# A nanobody at the surface of human ENPP4

The target, human ENPP4: LPPKLLLVSFDGFRADYLKNYEFPHLQNFIKEGVLVEHVKNVFITKTFPNHYSIVTGLYEESHGIVANSMYDAVTKKHFSDSNDKDPFWWNEAVPIWVTNQLQENRSSAAAMWPGTDVPIHDTISSYFMNYNSSVSFEERLNNITMWLNNSNPPVTFATLYWEEPDASGHKYGPEDKENMSRVLKKIDDLIGDLVQRLKMLGLWENLNVIITSDHGMTQCSQDRLINLDSCIDHSYYTLIDLSPVAAILPKINRTEVYNKLKNCSPHMNVYLKEDIPNRFYYQHNDRIQPIILVADEGWTIVLNESSQKLGDHGYDNSLPSMHPFLAAHGPAFHKGYKHSTINIVDIYPMMCHILGLKPHPNNGTFGHTKCLLVDQWCI

The starting nanobody: EVQLVESGGGVVQPGRSLRLSCAASGFTFSRYAMHWVRQAPGKGLEWIGQIYHSGSTYYNPSLKSLVTISRDDSTNTLYLQMNSLRAEDTAIYYCARDYWGEARTSFFDYWGKGTLVTVSS

Computed backbone of the complex, before any changes:
Amino acid sequence: LPPKLLLVSFDGFRADYLKNYEFPHLQNFIKEGVLVEHVKNVFITKTFPNHYSIVTGLYEESHGIVANSMYDAVTKKHFSDSNDKDPFWWNEAVPIWVTNQLQENRSSAAAMWPGTDVPIHDTISSYFMNYNSSVSFEERLNNITMWLNNSNPPVTFATLYWEEPDASGHKYGPEDKENMSRVLKKIDDLIGDLVQRLKMLGLWENLNVIITSDHGMTQCSQDRLINLDSCIDHSYYTLIDLSPVAAILPKINRTEVYNKLKNCSPHMNVYLKEDIPNRFYYQHNDRIQPIILVADEGWTIVLNESSQKLGDHGYDNSLPSMHPFLAAHGPAFHKGYKHSTINIVDIYPMMCHILGLKPHPNNGTFGHTKCLLVDQWCI
Amino acid sequence: EVQLVESGGGVVQPGRSLRLSCAASGFTFSRYAMHWVRQAPGKGLEWIGQIYHSGSTYYNPSLKSLVTISRDDSTNTLYLQMNSLRAEDTAIYYCARDYWGEARTSFFDYWGKGTLVTVSS
């Protein structure tokens, strides 16, 4: 029988929260399974791009979800959180739930994972929820467990997404110990509820579960603002995305716009598209704008205003503050094993292996994760 | 100081049309995507739609045939046209400014105080 896999994301769960806060339930989960202490995510370190990288194994330039805000000049289409359903944006890659449910006698289920309520290559997740942030974690979990337990053909791959601690990280900042402790305790309770529900339904012993995240969070400050309007007249460009990676579509000569921006702030790097560092793997897609601005960690690009955010993400993916973690438990995984680092794109070929799927061409390296798996020689 | 002030609410008979306005100040209105959201009595928030700086509009599919969002950047005003109003359209209607580049949040960075629309005979 093909094994089953549940992939869970808690948005914005910074890796070092595990060391700095108490997680009795998550620590019990890890003790009986595996932990990867740091997952190096993809640039830009934003929600939609990194969730799609997990399920495709591709860098953003290859899967086409290059930011949370995108614009296509040819079709005049916009992409944003409230406008994310056009298959046009998602069709440059094939996510694992599509590959899974096209296999004989398999289906896929999803509770709110980005892209799972979109027909991608004319295929939508077999069971899904339309995104709605007001739906409780309990209801999302009830749907996922019902589908795992009662579907024909059986659900072999399921996803579950939750908006915290990202929302609170933006609101309070990761340095607010009092508020972040309260938020993270609630998340640990949800993990406890997840494990208990799987045990009560008889799913726990034969289900592989991955708990991970898309990115971390860094502290922001009103003392660390970059006022874009003080550097360039807004009539010279169209702004596609603002902070911490601004996406600039010039309305005049690109070199002139670049020259106005290059000395704007010592706390911001300005790149022509062809000059974006190769280590970002963030160049070869038409959705990446001709000029990007990359703020230093903790700096916020603004339009002649104060900032409402006390924490943010999207910065350079080499920054430890941008890295999430990965924990996993189930028959495919070792017990009590800790691993230091993988790349977020490595998760996809590992999941394909667990599910017995042939991965599409991707940027992941199976060898980076094989030590997590009981069927692989690593010790 | 960013301010958003809705107007044009009131009592209207079923089947009629109504246009709401949102006056914006304290920021460069023409650069921002803007949203309309409503809250019926005893219900949660319901997103109506948005309009980008380009003028492109996107709507909640359940409301798409009933509403039109427009903007006038010369007067810093956002509009919501509602047609064929029904009793269930009774709600407080809010305009809100988009929070650039965020995903999977119910937070817009600035909201108006709302304007009440009551659809009744």

Numbering is sequential along each chain and follows no antibody scheme. The binder's CDR3 reaches into a pocket lined by target Thr47, Phe48, Asn68, Tyr131 and Tyr161, with Asp81 and Asp84 supplying negative charge. CDR2 lies along the target strand and loop from His78 to Asn83, while CDR1 meets a patch around target Asp229, His234 and Leu303.

All structures and binding effects here are computed, and experiments might tell a different story. Each round starts from the best design so far, the incumbent, and is compared with it.

## The CDR3 pocket and its flanks

Round 1 combines p.Gln50Asn in CDR2 with p.Ala103Gly in CDR3. Gln50 hydrogen-bonds to target Ser82, and Ala103 nestles against target Thr47, Phe48, Asn68 and Asp81. The pair comes out slightly ahead in the prediction and becomes the incumbent. Asn50 keeps the bond, Gly103 only grazes the pocket, and binder Ser106 gains a bond to target Asp81. Small adjustments may offset the missing methyl, though neither replacement can be credited alone.

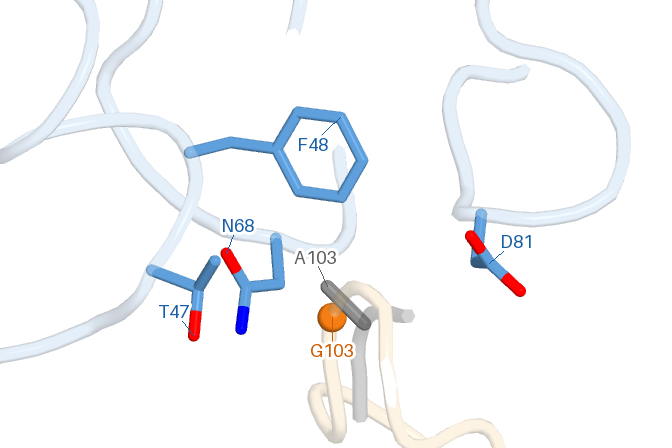
The p.Ala103Gly site with target Thr47, Phe48, Asn68 and Asp81, showing the old side chain in gray, the new in orange and the target in blue. Throughout, dashed lines are the polar contacts of just the one model drawn; the text counts only contacts that most of the models share.

Round 2 makes p.Tyr99His and p.Gly103Ala in CDR3, where Tyr99 rests against target Lys309 and Gly103 skims the pocket. This design is expected to be a slightly weaker binder and is dropped. Ala103 fills the space by target Thr47, Phe48 and Asn68 again, but His99 leaves the lysine and binder Asn50 loses its bond to target Ser82, which may outweigh the gain.

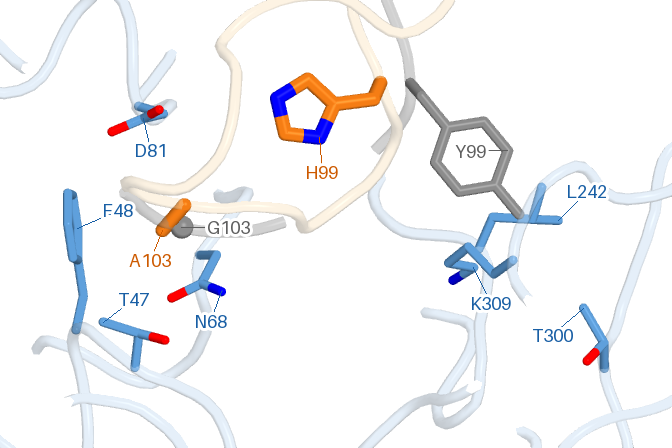
Replacements p.Gly103Ala and p.Tyr99His, with target Phe48, Asp81 and Lys309.

Round 3 pairs p.Arg31Tyr in CDR1 with p.Tyr52Gln in CDR2. Arg31 forms a salt bridge with target Asp229, bonds to Tyr237 and lies against His234 and Leu303. Binder Tyr52 rests on target His78 and bonds to Ser80. The variant falls far behind in the prediction. Tyr31 still covers the patch but has no charge to offer, and Gln52 bonds to target Ser80 and Ser82 without covering His78. Losing the salt bridge, the ring packing or both is the likely cost.

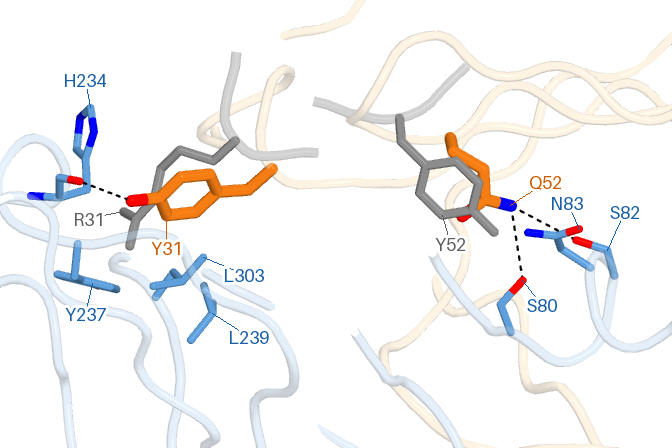
Replacements p.Arg31Tyr and p.Tyr52Gln, with target Ser80, Ser82, His234 and Leu303.

Round 4 tries p.Tyr99Phe and p.Gly103Ala, changing the ring beside target Lys309 and the glycine over the pocket. Predicted binding is about the same, so the incumbent stays. Phe99 keeps the lysine contact and Ala103 regains its packing, suggesting that the tyrosine hydroxyl contributes little.

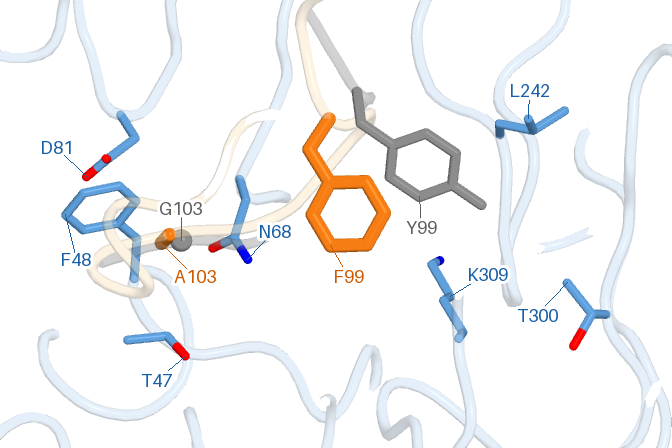
Replacements p.Gly103Ala and p.Tyr99Phe, with target Thr47, Phe48 and Lys309.

Round 5 joins p.Gly103Ala in the pocket to p.Ser106Glu, at a serine that touches and bonds to target Asp81. The prediction is essentially level, and neither is kept. Ala103 packs as before, while Glu106 merely brushes target His170 and Lys309. A gain and a loss may cancel, or both may be small.

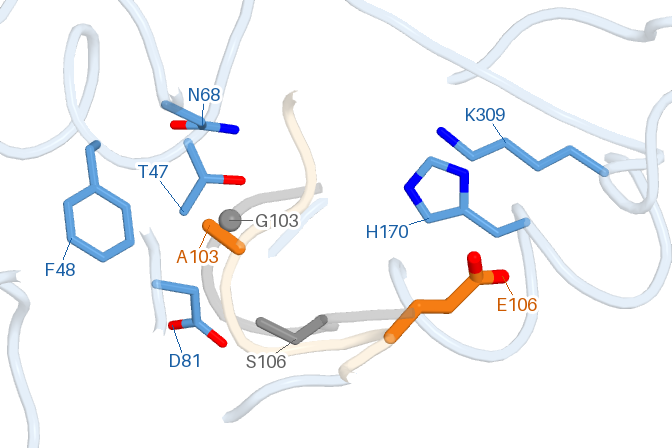
Replacements p.Gly103Ala and p.Ser106Glu, with target Phe48, Asp81, His170 and Lys309.

## The base of CDR3 and its neighbors

Round 6 brings p.Asp98Gln together with p.Gly103Ala. Asp98 has no steady partner on the target, and Gly103 sits loosely in the pocket. The result is expected to be a slightly stronger binder, and both are carried forward. Gln98 only grazes target Ser80, Ala103 meets target Phe48 and Asp81, and binder Asn50 and Tyr52 gain bonds to target Asn83. Any benefit from position 98 is probably indirect.

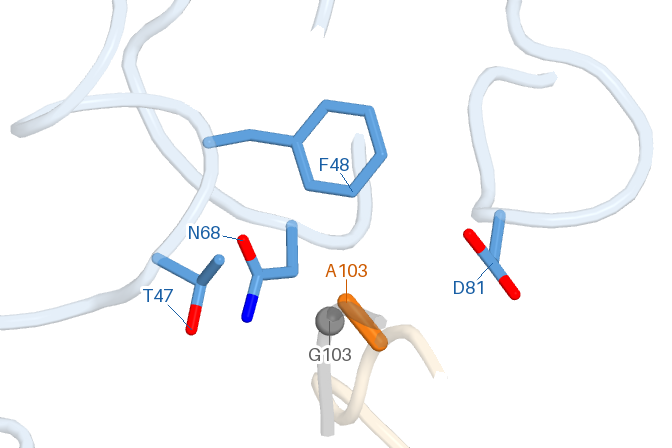
The p.Gly103Ala site, with target Thr47, Phe48, Asn68 and Asp81.

Round 7 makes p.Gln98Asp and p.Thr105Gly. Gln98 lightly touches target Ser80, and Thr105 leans on target Glu163. The variant comes out behind in the prediction. Asp98 and Gly105 make only glancing contacts, and binder Asn50 loses its bonds to target Ser82 and Asn83. Glycine may loosen the loop, though the aspartate could also be responsible.

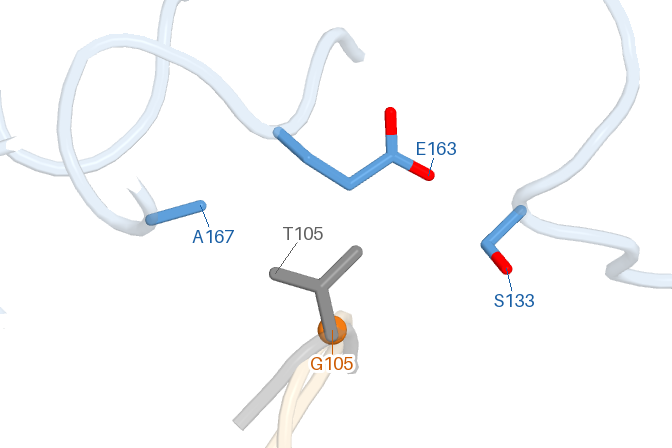
The p.Thr105Gly site, with target Ser133, Glu163 and Ala167.

Round 8 combines p.Arg97Lys, at an arginine salt-bridged to target Glu305, with p.Gln98Asp near target Ser80. A weaker binder is expected. Neither new residue holds a steady target contact. Lysine preserves the charge but apparently lacks the reach or geometry to keep the bridge.

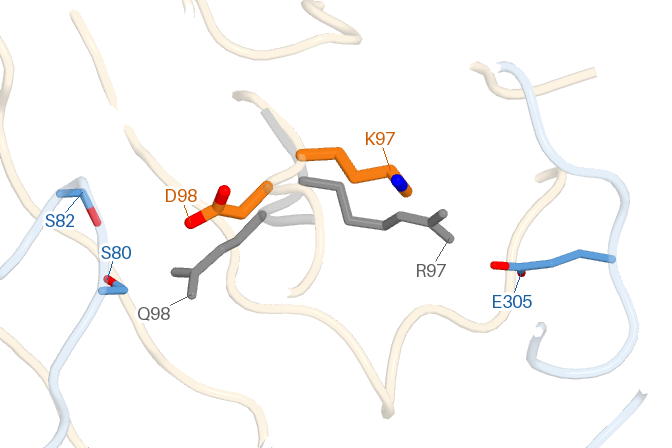
Replacements p.Arg97Lys and p.Gln98Asp, with target Ser80, Ser82 and Glu305.

Round 9 introduces p.Ala33His, at a CDR1 position with no steady target contact, alongside p.Gln98Asp near target Ser80. It comes out behind in the prediction. Neither new side chain engages the target, so direct contacts do not explain this. As in the previous round, binder Asn50 and Tyr52 lose their bonds to target Asn83, hinting at an indirect effect of the shared aspartate.

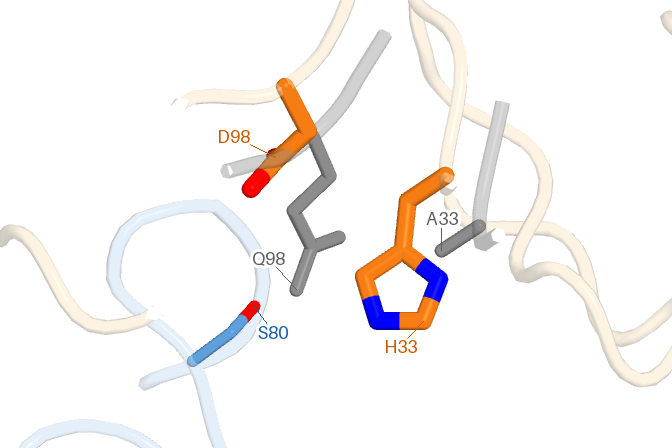
Replacements p.Gln98Asp and p.Ala33His, with target Ser80.

Round 10 pairs p.Asn50Tyr with p.Gln98Asp. Asn50 bonds to target Ser82 and Asn83, while Gln98 skims target Ser80. This is expected to be a far weaker binder, leaving the round 6 design as incumbent. Tyr50 reaches target Ser80 and Ser82, and Asp98 finds no partner. Binder Tyr52 and Tyr58 lose hydrogen bonds along the same stretch, so the bulky ring probably crowds its neighbors.

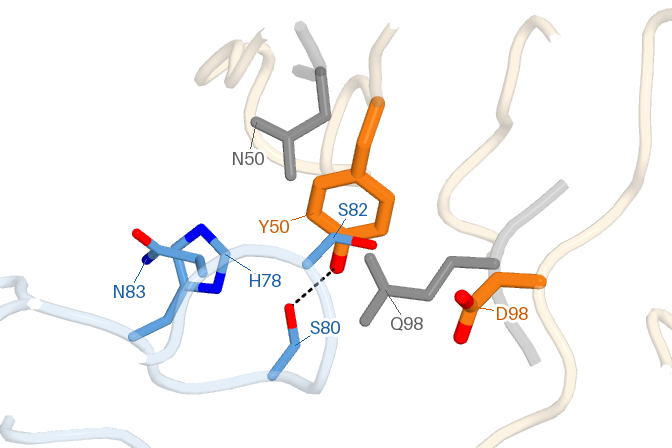
Replacements p.Asn50Tyr and p.Gln98Asp, with target His78, Ser80, Ser82 and Asn83.

## The CDR2 turn and the aromatic wall

Round 11 makes p.His53Pro, p.Ser54Thr, p.Gly55Asp and p.Gln98His. His53, Ser54 and Gln98 lightly touch target Thr238, His78 and Ser80 respectively, and Gly55 has no steady contact. The set edges slightly ahead in the prediction and is adopted. Thr54 bonds to target His78, Pro53 and Asp55 stay clear, and His98 grazes target Ser80. The new bond may help, as may the recovered salt bridge from binder Arg104 to target Asp84.

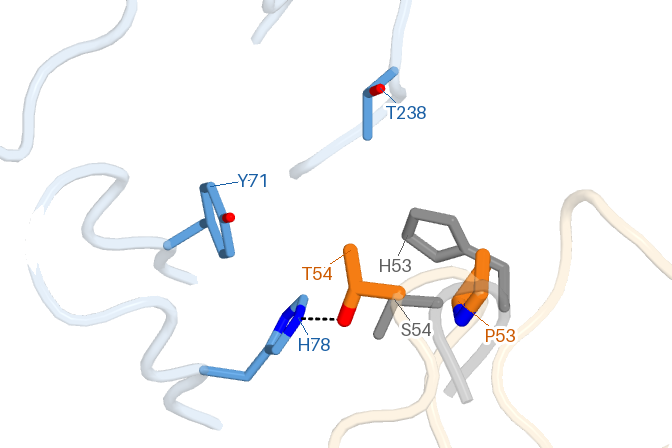
Replacements p.Ser54Thr and p.His53Pro, with target Tyr71, His78 and Thr238.

Round 12 tries p.Phe27Lys, p.Arg31Val, p.Arg104Trp and p.Phe108Ser. The phenylalanines touch the target little or not at all, and Arg31 bridges to target Asp229. Binder Arg104 lies along target Phe48, Tyr131 and Tyr161 while pairing with Asp81 and Asp84. Predicted binding is about unchanged, and the incumbent stands. Trp104 covers the aromatic wall, adds target Pro114 and bonds to Asp84. Val31 retains packing on its patch, the Lys27 backbone bonds to target His234, and Ser108 is unengaged. The new contacts may compensate for the lost salt bridges.

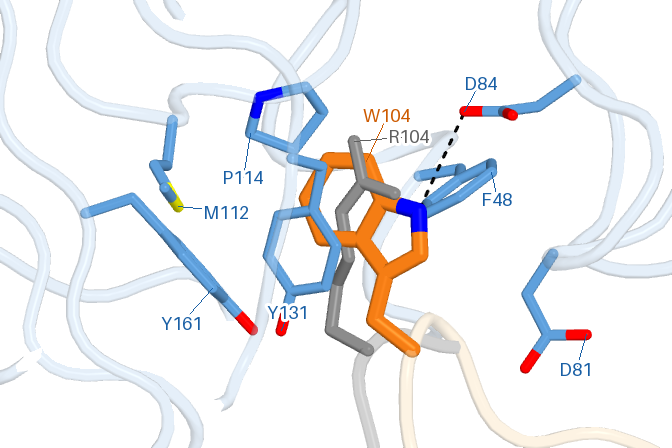
The p.Arg104Trp site, with target Phe48, Asp84, Pro114, Tyr131 and Tyr161.

Round 13 makes p.Ser30His and p.Pro53His, at positions lacking steady target contacts. The design comes out level in the prediction and is not kept. His30 rests on target His234 and His53 bonds to the backbone of target Leu239, but binder Trp47 and Trp100 each give up some packing, perhaps an even trade.

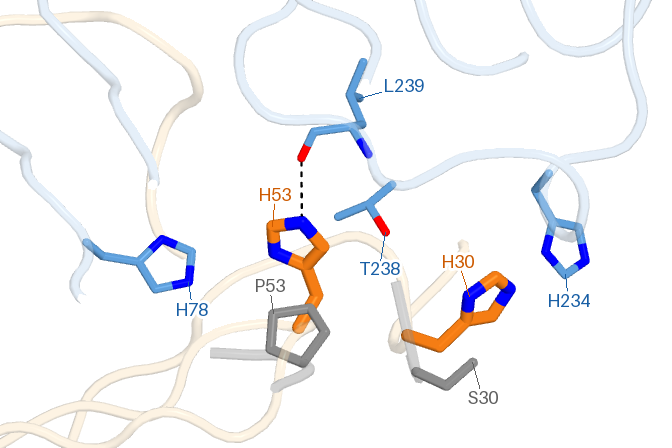
Replacements p.Pro53His and p.Ser30His, with target His78, His234, Thr238 and Leu239.

Round 14 combines p.Asn50Thr, p.Thr54Phe, p.Trp100Asn, p.Glu102Tyr and p.Arg104Ile. Asn50 and Thr54 bond to target Asn83 and His78 respectively, and Trp100 covers target Leu239, Leu242 and Leu303. Glu102 pairs with target Lys309, and Arg104 occupies the aromatic wall. A far weaker binder is expected, and the nanobody can no longer be placed with confidence. Removing so many interactions together probably undoes the fit, but no single replacement can be blamed.

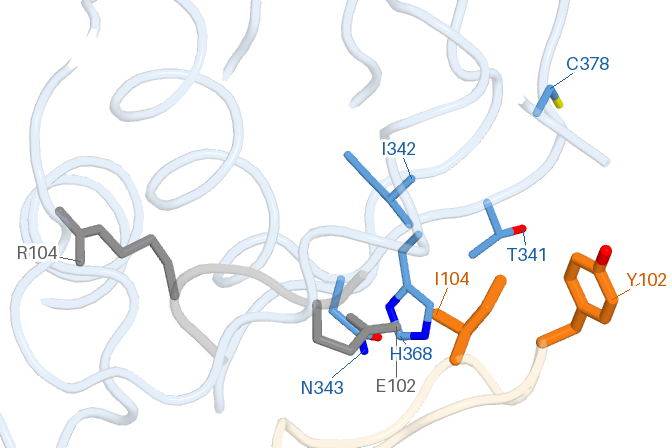
Replacements p.Arg104Ile and p.Glu102Tyr, with the old binder laid onto the new pose near target Thr341, Ile342, Asn343 and His368.

Round 15 makes p.Pro53His, p.Thr54Asp, p.His98Glu, p.Tyr99Ile and p.Phe107Ala. Thr54 bonds to target His78, His98 skims target Ser80 and Tyr99 lies against target Lys309, while Pro53 and Phe107 have no steady partners. The set comes out ahead in the prediction and becomes the incumbent. Asp54 keeps the histidine bond, Ala107 settles against target Asp81, and His53, Glu98 and Ile99 touch little or nothing. Smaller side chains may let CDR3 seat better, but the contacts do not clearly explain the gain.

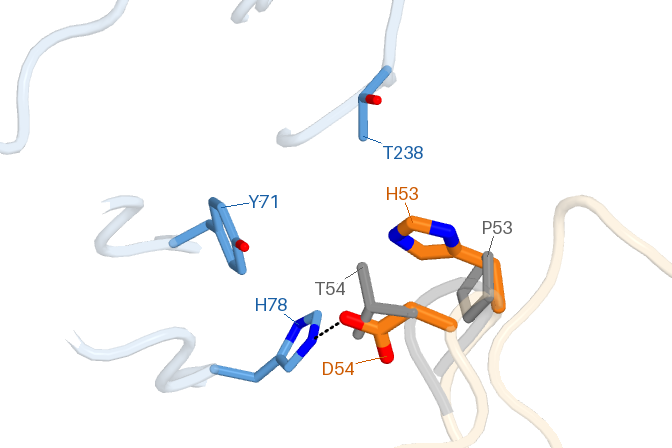
Replacements p.Thr54Asp and p.Pro53His, with target Tyr71, His78 and Thr238.

## Along CDR3 to its tip

Round 16 pairs p.Glu98His, near target Ser80, with p.Ala103Ser, where the methyl meets target Thr47 and Phe48. The prediction hardly moves, and the incumbent remains. His98 and Ser103 make only light contacts, while binder Arg104 and Thr105 gain bonds to the target's Met112 backbone and Asp166 respectively, possibly offsetting the looser packing.

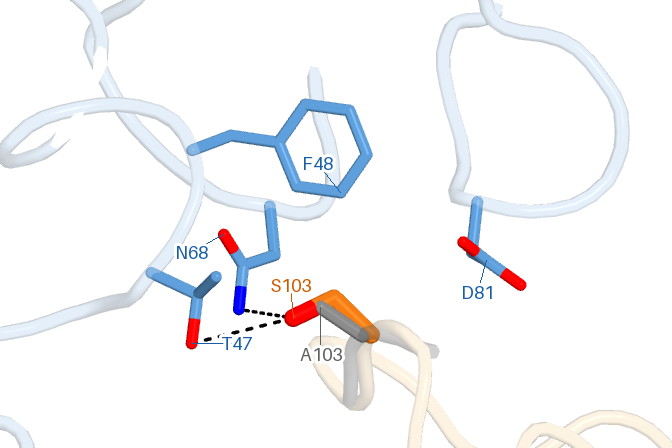
The p.Ala103Ser site, with target Thr47, Phe48, Asn68 and Asp81.

Round 17 combines p.Glu98His with p.Ile99Val. Glu98 grazes target Ser80, and Ile99 has no steady contact. This design is expected to be a stronger binder and takes over as incumbent. The new residues touch no more than the old, but binder Asn50 regains its bond to target Asn83, and binder Asp54 and Ala103 add packing against target His78 and Asn68. The benefit may come through loop shape.

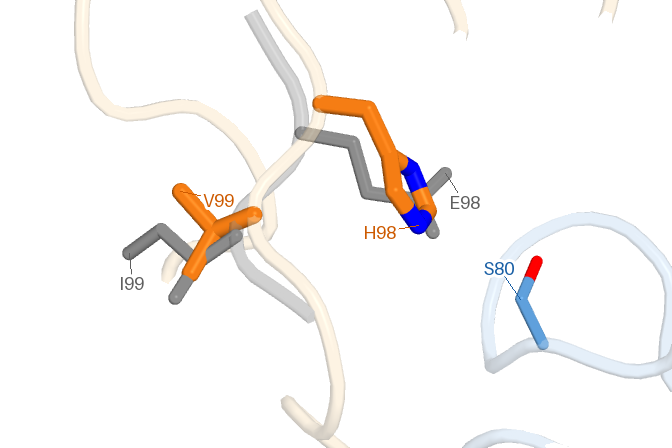
Replacements p.Glu98His and p.Ile99Val, with target Ser80.

Round 18 makes p.Asn50Thr and p.Gly101His. Asn50 bonds to target Asn83, and the Gly101 backbone bonds to target Lys46 and Asn68. The variant lands far behind in the prediction. Thr50 switches to target Ser82, while His101 meets target Leu242, Ser243 and Lys309 but loses the bond to Asn68. Other CDR2 contacts also disappear. The histidine may wedge the loop out of position, although the threonine could share the blame.

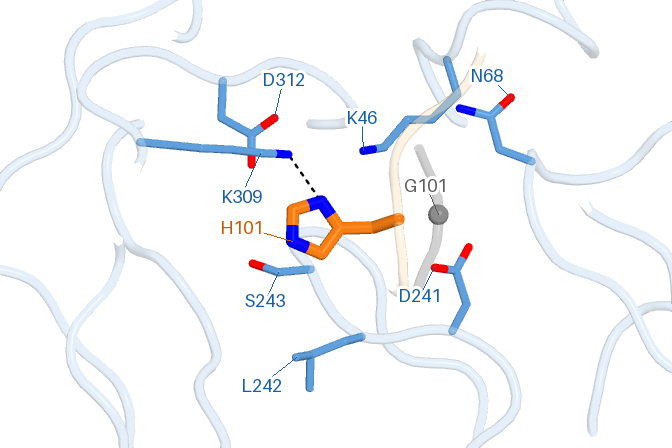
The p.Gly101His site, with target Lys46, Asn68, Leu242, Ser243 and Lys309.

## The whole interface

The best design overall comes from round 17: EVQLVESGGGVVQPGRSLRLSCAASGFTFSRYAMHWVRQAPGKGLEWIGNIYHDDSTYYNPSLKSLVTISRDDSTNTLYLQMNSLRAEDTAIYYCARHVWGEARTSAFDYWGKGTLVTVSS

Relative to the start, it carries p.Gln50Asn, p.Ser54Asp, p.Gly55Asp, p.Asp98His, p.Tyr99Val and p.Phe107Ala. It is expected to be a far stronger binder, and its interface is predicted with confidence.

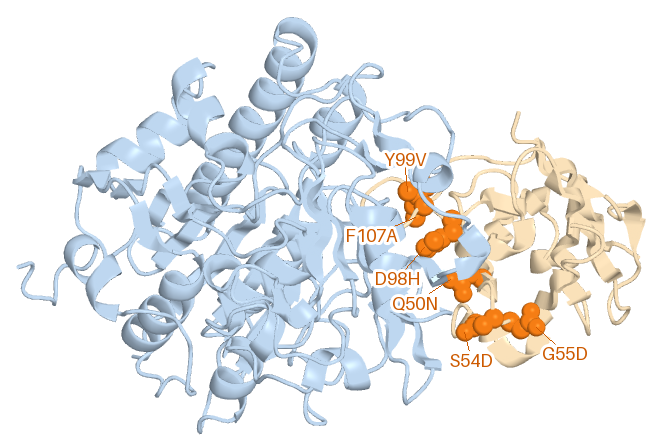
The final complex, with the target pale blue, the binder pale orange and side chains that differ from the start as orange spheres.

The predictions favor a CDR3 tip that matches the pocket closely. Binder Trp100 covers the target's leucine patch, Gly101 offers backbone hydrogen bonds, Glu102 pairs with target Lys309, and position 103 stays small. Position 104 suits a large side chain that can both lie against aromatic rings and bond to aspartate: arginine, or tryptophan in one combination. On the flanks, binder Arg97 pairs with target Glu305 and binder Arg31 with target Asp229, though the latter bridge appears replaceable.

Along target His78 to Asn83, the predictions favor a compact amide at binder position 50, tyrosines at 52 and 58, and a short hydrogen-bonding residue at 54. Behind the tip, they favor the combination of His98, Val99 and Ala107, despite its sparse target contact. They disfavor designs that add bulk at 50 or 101, return aspartate to 98, or strip several anchoring side chains at once, although each of those changes is seen only in company with others.